The starting design is a 92-residue helical minibinder directed at the molybdopterin synthase sulfur carrier subunit from a Rhodospirillaceae bacterium. All structures here are computed, and each effect on binding comes from a calculation rather than an experiment.

Target sequence: MIKPKVRVVLANSLSRQYTGGKTDFEIEATRVRDILKALQGMFPGIREHLEEETAVSIDGMIYDDAYLQEVTASAEVFFIPKLDAG

Starting design: EEEEEEEEERGERRFRRFFRSLVRELAEEEGLSVSEARRELEFAVRRLLPEVWETRFIRELGSSSEEELRELENDWKQLLFHPVRRARALQQ

Predicted structure:
Amino acid sequence: MIKPKVRVVLANSLSRQYTGGKTDFEIEATRVRDILKALQGMFPGIREHLEEETAVSIDGMIYDDAYLQEVTASAEVFFIPKLDAG
Amino acid sequence: EEEEEEEEERGERRFRRFFRSLVRELAEEEGLSVSEARRELEFAVRRLLPEVWETRFIRELGSSSEEELRELENDWKQLLFHPVRRARALQQ
């Protein structure tokens, strides 16, 4: 089964910290965890941060715990630091 | 208690300032009237920051140091502008 390519965007603060400034990616994925796996392969240490310290926007809807969410080929996934001081 | 109320008031002032600044910046960048830019941003905010998330954002703005505020605003500007920039790019 061919996984769709999903557009992934990292907030500027995340890209500065982990990717050297690259914010946009195209990643083959059907779930957010596929995206996390791919990003971890490229930038060690990023997955734990994304899982624990970020919220995610999928197609304009924002979620705190997006780890298990499904994504589609037209999806755009944006990672941004969480709002809660937790 | 009273500290919490002051933070909420500060957050609300910062949110209004932030939103006005974004409207102005988006209008300039995209060649939109202020009216059009406001409408686009209000739609994006309503979609991305339903009431519970908006309250959380305002609270975060109010509790942030000036350094934290700058970073927070930059990240959220990026998120809010993204759908407008993408839609307009597709019109080429």

The binder's fourth helix lies across the target's strand residues Glu76, Phe78 and Ile80 and reaches its Asn12, Ser13 and Arg16. The third helix covers target Ile62, Asp64 and Leu83, the latter in the C-terminal tail, while the end of the second meets the target loop at Asp59 and Gly60. Each mutant is made from and compared with the best design so far, called the parent sequence.

E60L replaces a third-helix glutamate that rests against target Leu83. Predicted affinity is reduced. The leucine only grazes target Leu83 and Ala85, and the salt bridge from binder Arg56 to target Asp64 disappears. Binder Arg47 gains a bridge to target Asp59, but this and other gains apparently do not cover the losses.

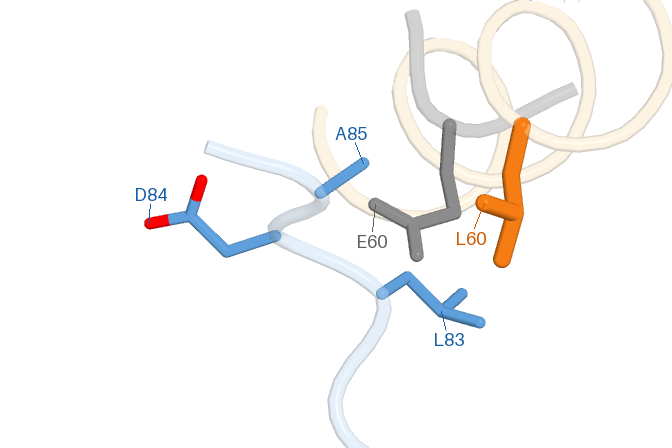
E60L beside target Leu83, Asp84 and Ala85, with the old side chain gray, the new one orange and the target's residues blue. Each close-up shows one of several predicted models, with close polar atoms joined by dashes; some don't hold up in repeat predictions, and the text doesn't count them.

F57H+H82F changes binder Phe57, which leans on target Leu83, and His82, which hydrogen-bonds to target Glu76. This mutant is predicted to be a much weaker binder, and no reliable bound arrangement emerges. A polar histidine may be a poor partner for leucine, but the edits are not separated here.

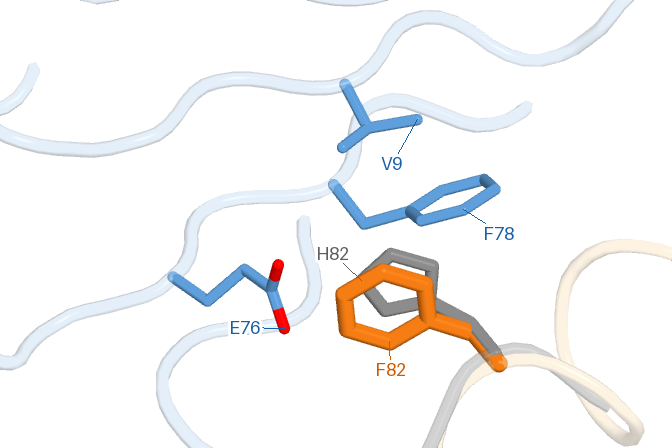
H82F laid onto the parent's pose, near target Val9, Glu76 and Phe78.

R47S shortens a second-helix arginine that hydrogen-bonds to the backbone of target Asp59. The modelled complex stays about as stable as before. Serine merely brushes target Gly60, suggesting that the lost bond contributes little.

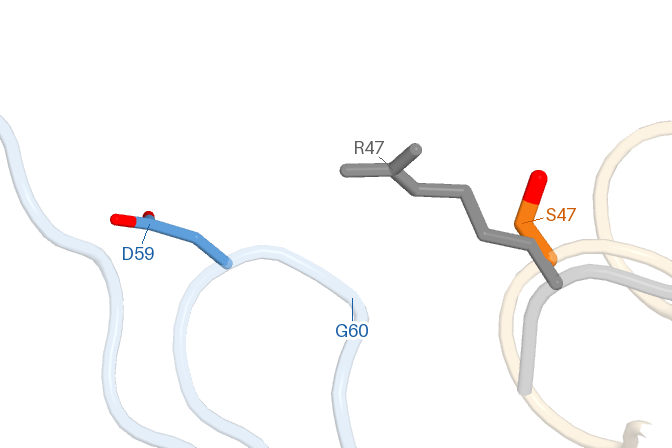
R47S with target Asp59 and Gly60.

W76L alters the fourth-helix tryptophan that spans target Ile62, Ile80 and Leu83. Computed affinity falls steeply, and the binder can no longer be placed with confidence. Leucine is also hydrophobic, but probably lacks the breadth to cover this patch.

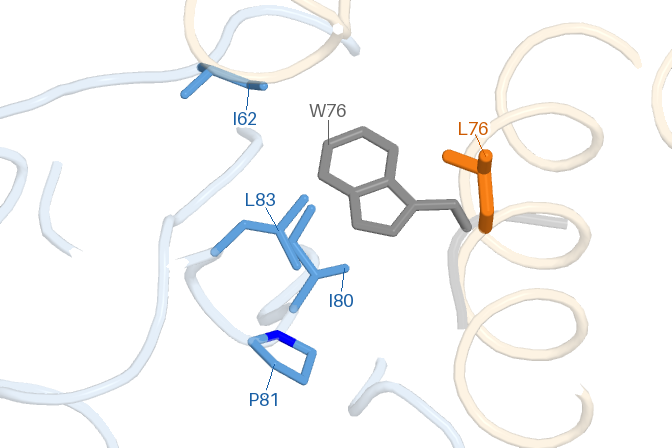
W76L among target Ile62, Ile80, Pro81 and Leu83.

W53Y+N74D changes binder Trp53, which lies against target Ile62, Asp64 and Leu83, and Asn74, which only skims target Asn12. The mutant is expected to bind more strongly and becomes the parent sequence. Tyr53 keeps the hydrophobic contacts and hydrogen-bonds to target Asp64, while Asp74 hydrogen-bonds to target Asn12 and forms a salt bridge with target Arg16. Both supply complementary polar partners, so either or both could account for the gain.

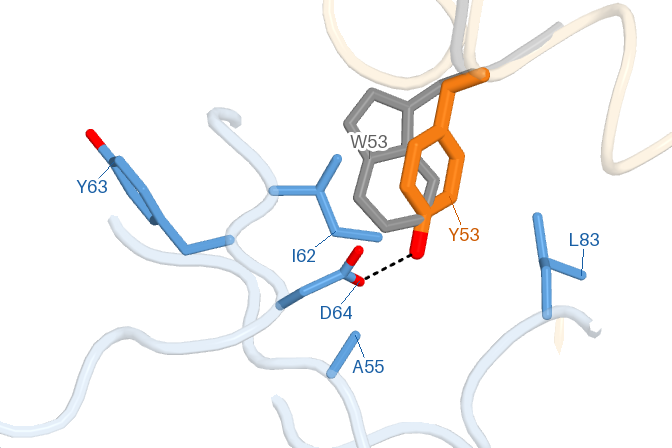
W53Y with target Ile62, Asp64 and Leu83.

D74F+L79S+R86Y alters the fourth helix. It replaces the new aspartate, the leucine seated on target Phe78 and Ile80, and the arginine paired with target Glu76. The complex weakens sharply in the prediction, with no dependable binding position. Charge pairing and hydrophobic cover are removed together, so no single edit can be blamed.

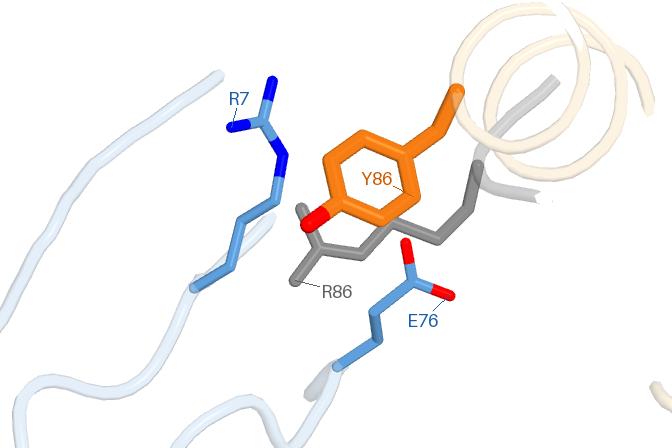
R86Y near target Arg7 and Glu76.

L79I+R86Y revisits binder Leu79, over target Phe78 and Ile80, and Arg86, opposite target Glu76. Predicted affinity is greatly reduced. Isoleucine reaches the same partners and tyrosine still touches target Glu76, but the salt bridge is gone, and binder Asp75 leaves target Ile80. The missing charge may matter, as may the poorer fit of a β-branched side chain in a helix.

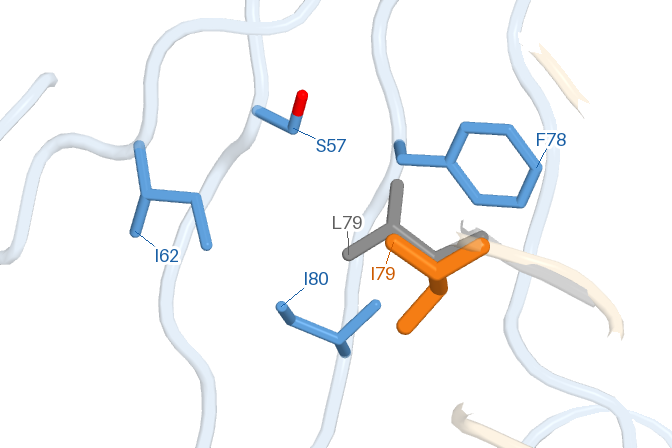
L79I with target Ser57, Ile62, Phe78 and Ile80.

R56E+F57Y+E60D changes third-helix residues that all touch target Leu83. Arg56 also pairs with target Asp64, and Glu60 hydrogen-bonds to the backbone of target Asp84. The result is a far weaker binder in the model. Tyr57 stays on target Leu83, but Asp60 hardly reaches it and Glu56 has no lasting contact. The binder shifts, taking its Tyr53 and Trp76 off target Ile62. Reversing the charge beside an aspartate is a plausible cause, though it is not tested alone.

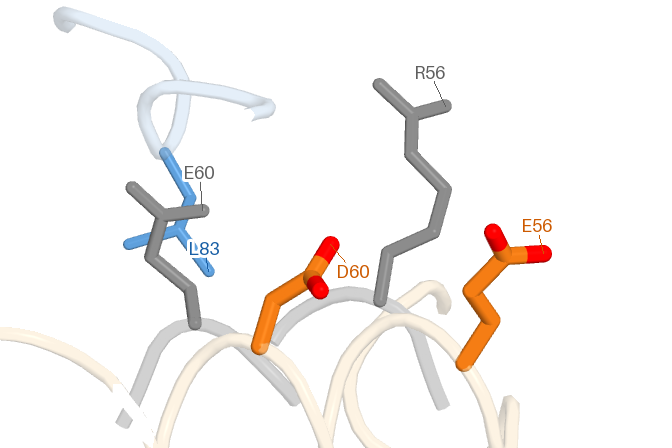
R56E and E60D near target Leu83, with the old binder laid onto the new pose.

L48Q replaces a second-helix leucine that sits against target Gly60. With this edit the modelled complex weakens. Glutamine occupies the same spot, so the contacts offer no clear explanation, although a nonpolar side chain may suit it better.

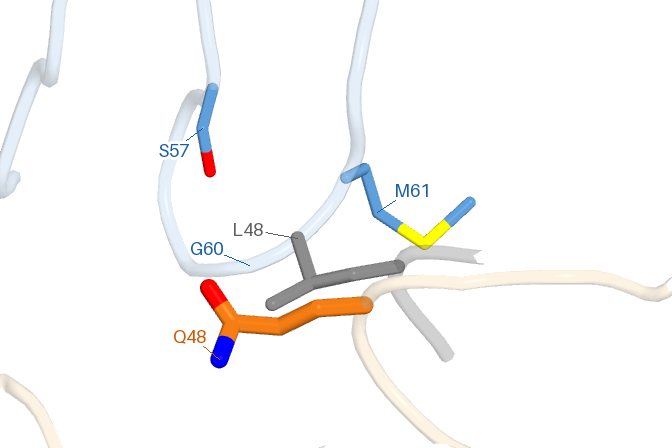
L48Q with target Ser57, Gly60 and Met61.

P83N replaces a fourth-helix proline that has no persistent contact with the target. Predicted affinity improves, and the edit is carried forward. Asparagine only brushes target Ser57 and Gly60, but binder Leu48 now meets target Met61, and binder Leu79 meets target Ser57. Binder Arg86 gains a salt bridge to target Asp59 and no longer sits near the like charge of target Arg7. Proline disrupts helical hydrogen bonding, so its removal probably lets the surrounding residues settle better.

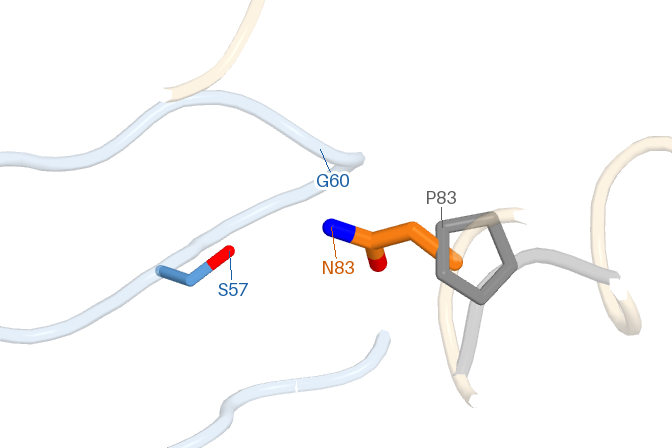
P83N near target Ser57 and Gly60.

E1S+L48M+L49M changes binder Leu48, now against target Met61, and two loop residues that make no regular target contact. The mutant is predicted to bind more strongly and is the new parent sequence. Met48 lies against target Ile62, and its backbone hydrogen-bonds to the backbone of target Gly60 and Ile62. Ser1 and Met49 remain unengaged, which makes Met48 the likeliest contributor, though indirect effects are possible.

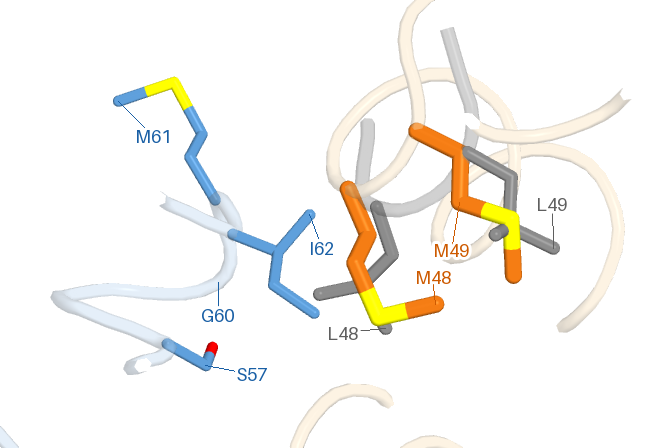
L48M and L49M near target Gly60, Met61 and Ile62.

Y53F+L79T+R86K changes the tyrosine hydrogen-bonded to target Asp64, the leucine covering target Ser57, Phe78 and Ile80, and the arginine bridging target Asp59 and Glu76. The computed complex weakens greatly. Lysine preserves the arginine's contacts, but Phe53 loses the hydrogen bond and its contact with target Leu83, and Thr79 retains only target Phe78. The thinner hydrophobic packing is a likely cause.

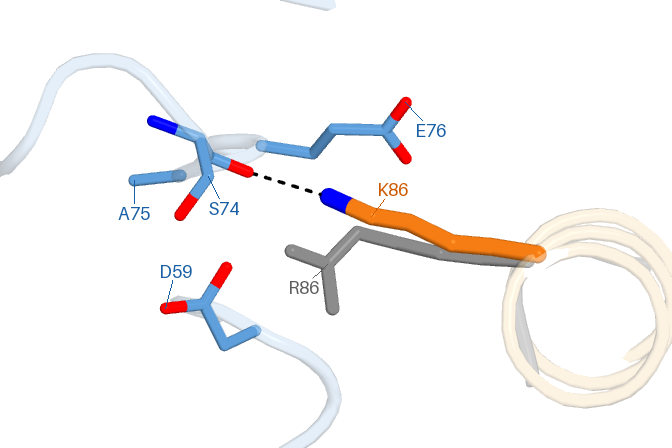
R86K with target Asp59, Ser74 and Glu76.

R47N+H82F replaces binder Arg47, which contacts target Asp59 and Met61, and His82, which hydrogen-bonds to target Glu76 and touches target Phe78. Predicted affinity is essentially unchanged, and the parent sequence is kept. Asn47 makes only glancing contact, while Phe82 trades the hydrogen bond for packing across target Arg7, Val9, Glu76 and Phe78. That phenylalanine is tolerated here points to F57H as the likelier problem in the earlier pairing.

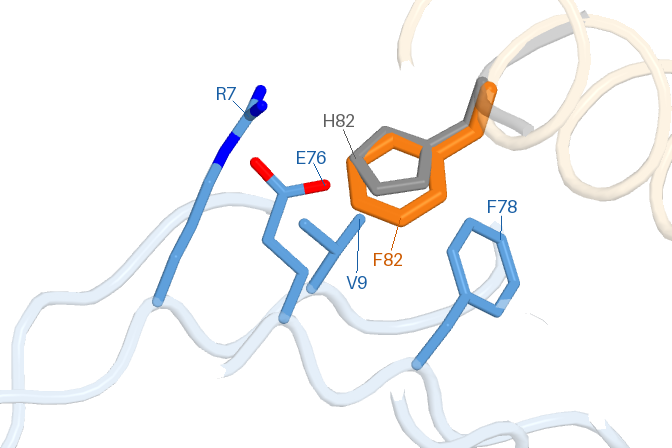
H82F against target Arg7, Val9, Glu76 and Phe78.

E71V+D74N+L79E removes the binder's acidic partners for target Arg16 and puts a charge in place of the leucine over target Phe78 and Ile80. This mutant is expected to be a much weaker binder, and the model finds no convincing placement for it. Lost salt bridges and a carboxylate on a hydrophobic surface could each be costly.

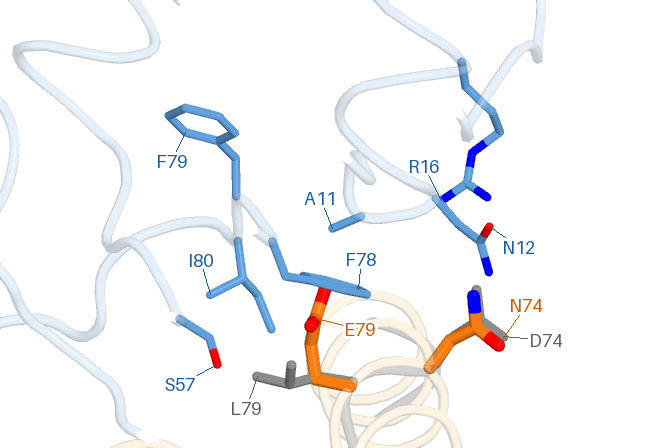
L79E and D74N laid onto the parent's pose, near target Asn12, Arg16, Phe78 and Ile80.

W76Y+H82F changes the tryptophan over target Ile62, Ile80 and Leu83, along with the histidine bonded to target Glu76. The predicted complex holds about as well as before, and neither edit is adopted. Tyr76 keeps target Ile80 and Leu83 but not Ile62, Phe82 again packs broadly, and binder Tyr53 loses its bond to target Asp64. An aromatic ring at binder position 76 seems to serve where leucine does not, although Phe82 may be compensating.

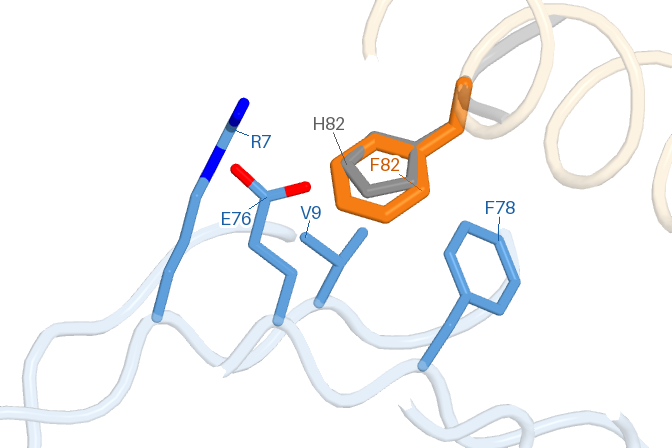
H82F with target Arg7, Val9, Glu76 and Phe78.

Q78Y replaces a fourth-helix glutamine that hydrogen-bonds to the backbone of target Leu10 and Asn12 and to the Asn12 side chain. Modelled affinity drops sharply. Tyrosine reaches target Val9, Thr23 and Asp24 and stays on target Phe78, but the original bonds vanish, as does the bridge from binder Arg86 to target Glu76. Glutamine's amide both donates and accepts hydrogen bonds, and probably matches this stretch of backbone in a way the bulky ring cannot.

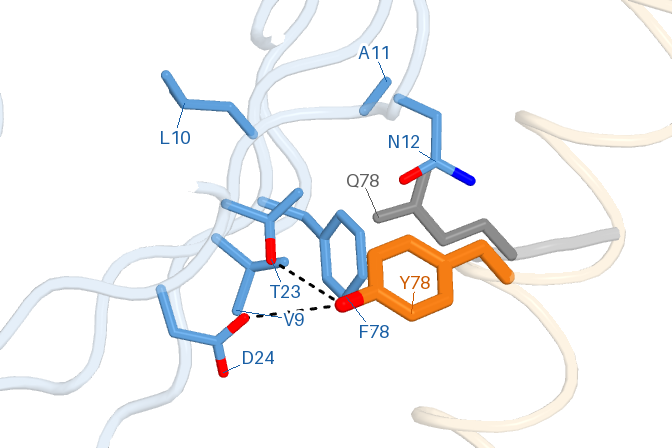
Q78Y near target Val9, Leu10, Asn12, Thr23, Asp24 and Phe78.

The best design overall carries E1S+L48M+L49M+W53Y+N74D+P83N. It has a confidently modelled interface and is predicted to bind far better than the starting design.

Final sequence: SEEEEEEEERGERRFRRFFRSLVRELAEEEGLSVSEARRELEFAVRRMMPEVYETRFIRELGSSSEEELRELEDDWKQLLFHNVRRARALQQ

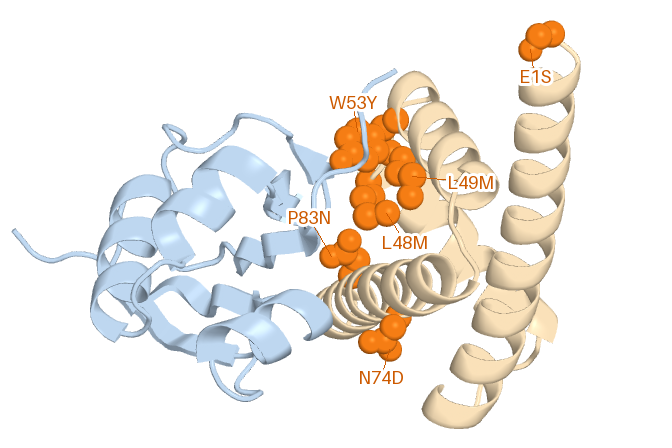
The final complex, with the target pale blue, the binder pale orange and the side chains that differ from the start as orange spheres.

For this target, the predictions favor broad hydrophobic cover over its Ile62, Phe78, Ile80 and Leu83. On the binder, that means an aromatic residue at 76, leucine at 79, rings at 53 (tyrosine in the best design) and 57, and methionine at 48. Around this patch they favor matched polar groups: binder Gln78 and Asp75 for the stretch from target Leu10 to Ser13, binder Glu71 and Asp74 for target Arg16, binder Arg56 for target Asp64, and a positive charge at binder position 86 for target Asp59 and Glu76. Binder positions 47 and 82 appear more permissive.

The predictions disfavor proline at binder position 83, leucine at 76 or 60, glutamine at 48 and tyrosine at 78. They also argue against replacing binder Leu79 or removing the charge pairs at 56, 71, 74 and 86, though that evidence comes from combined edits.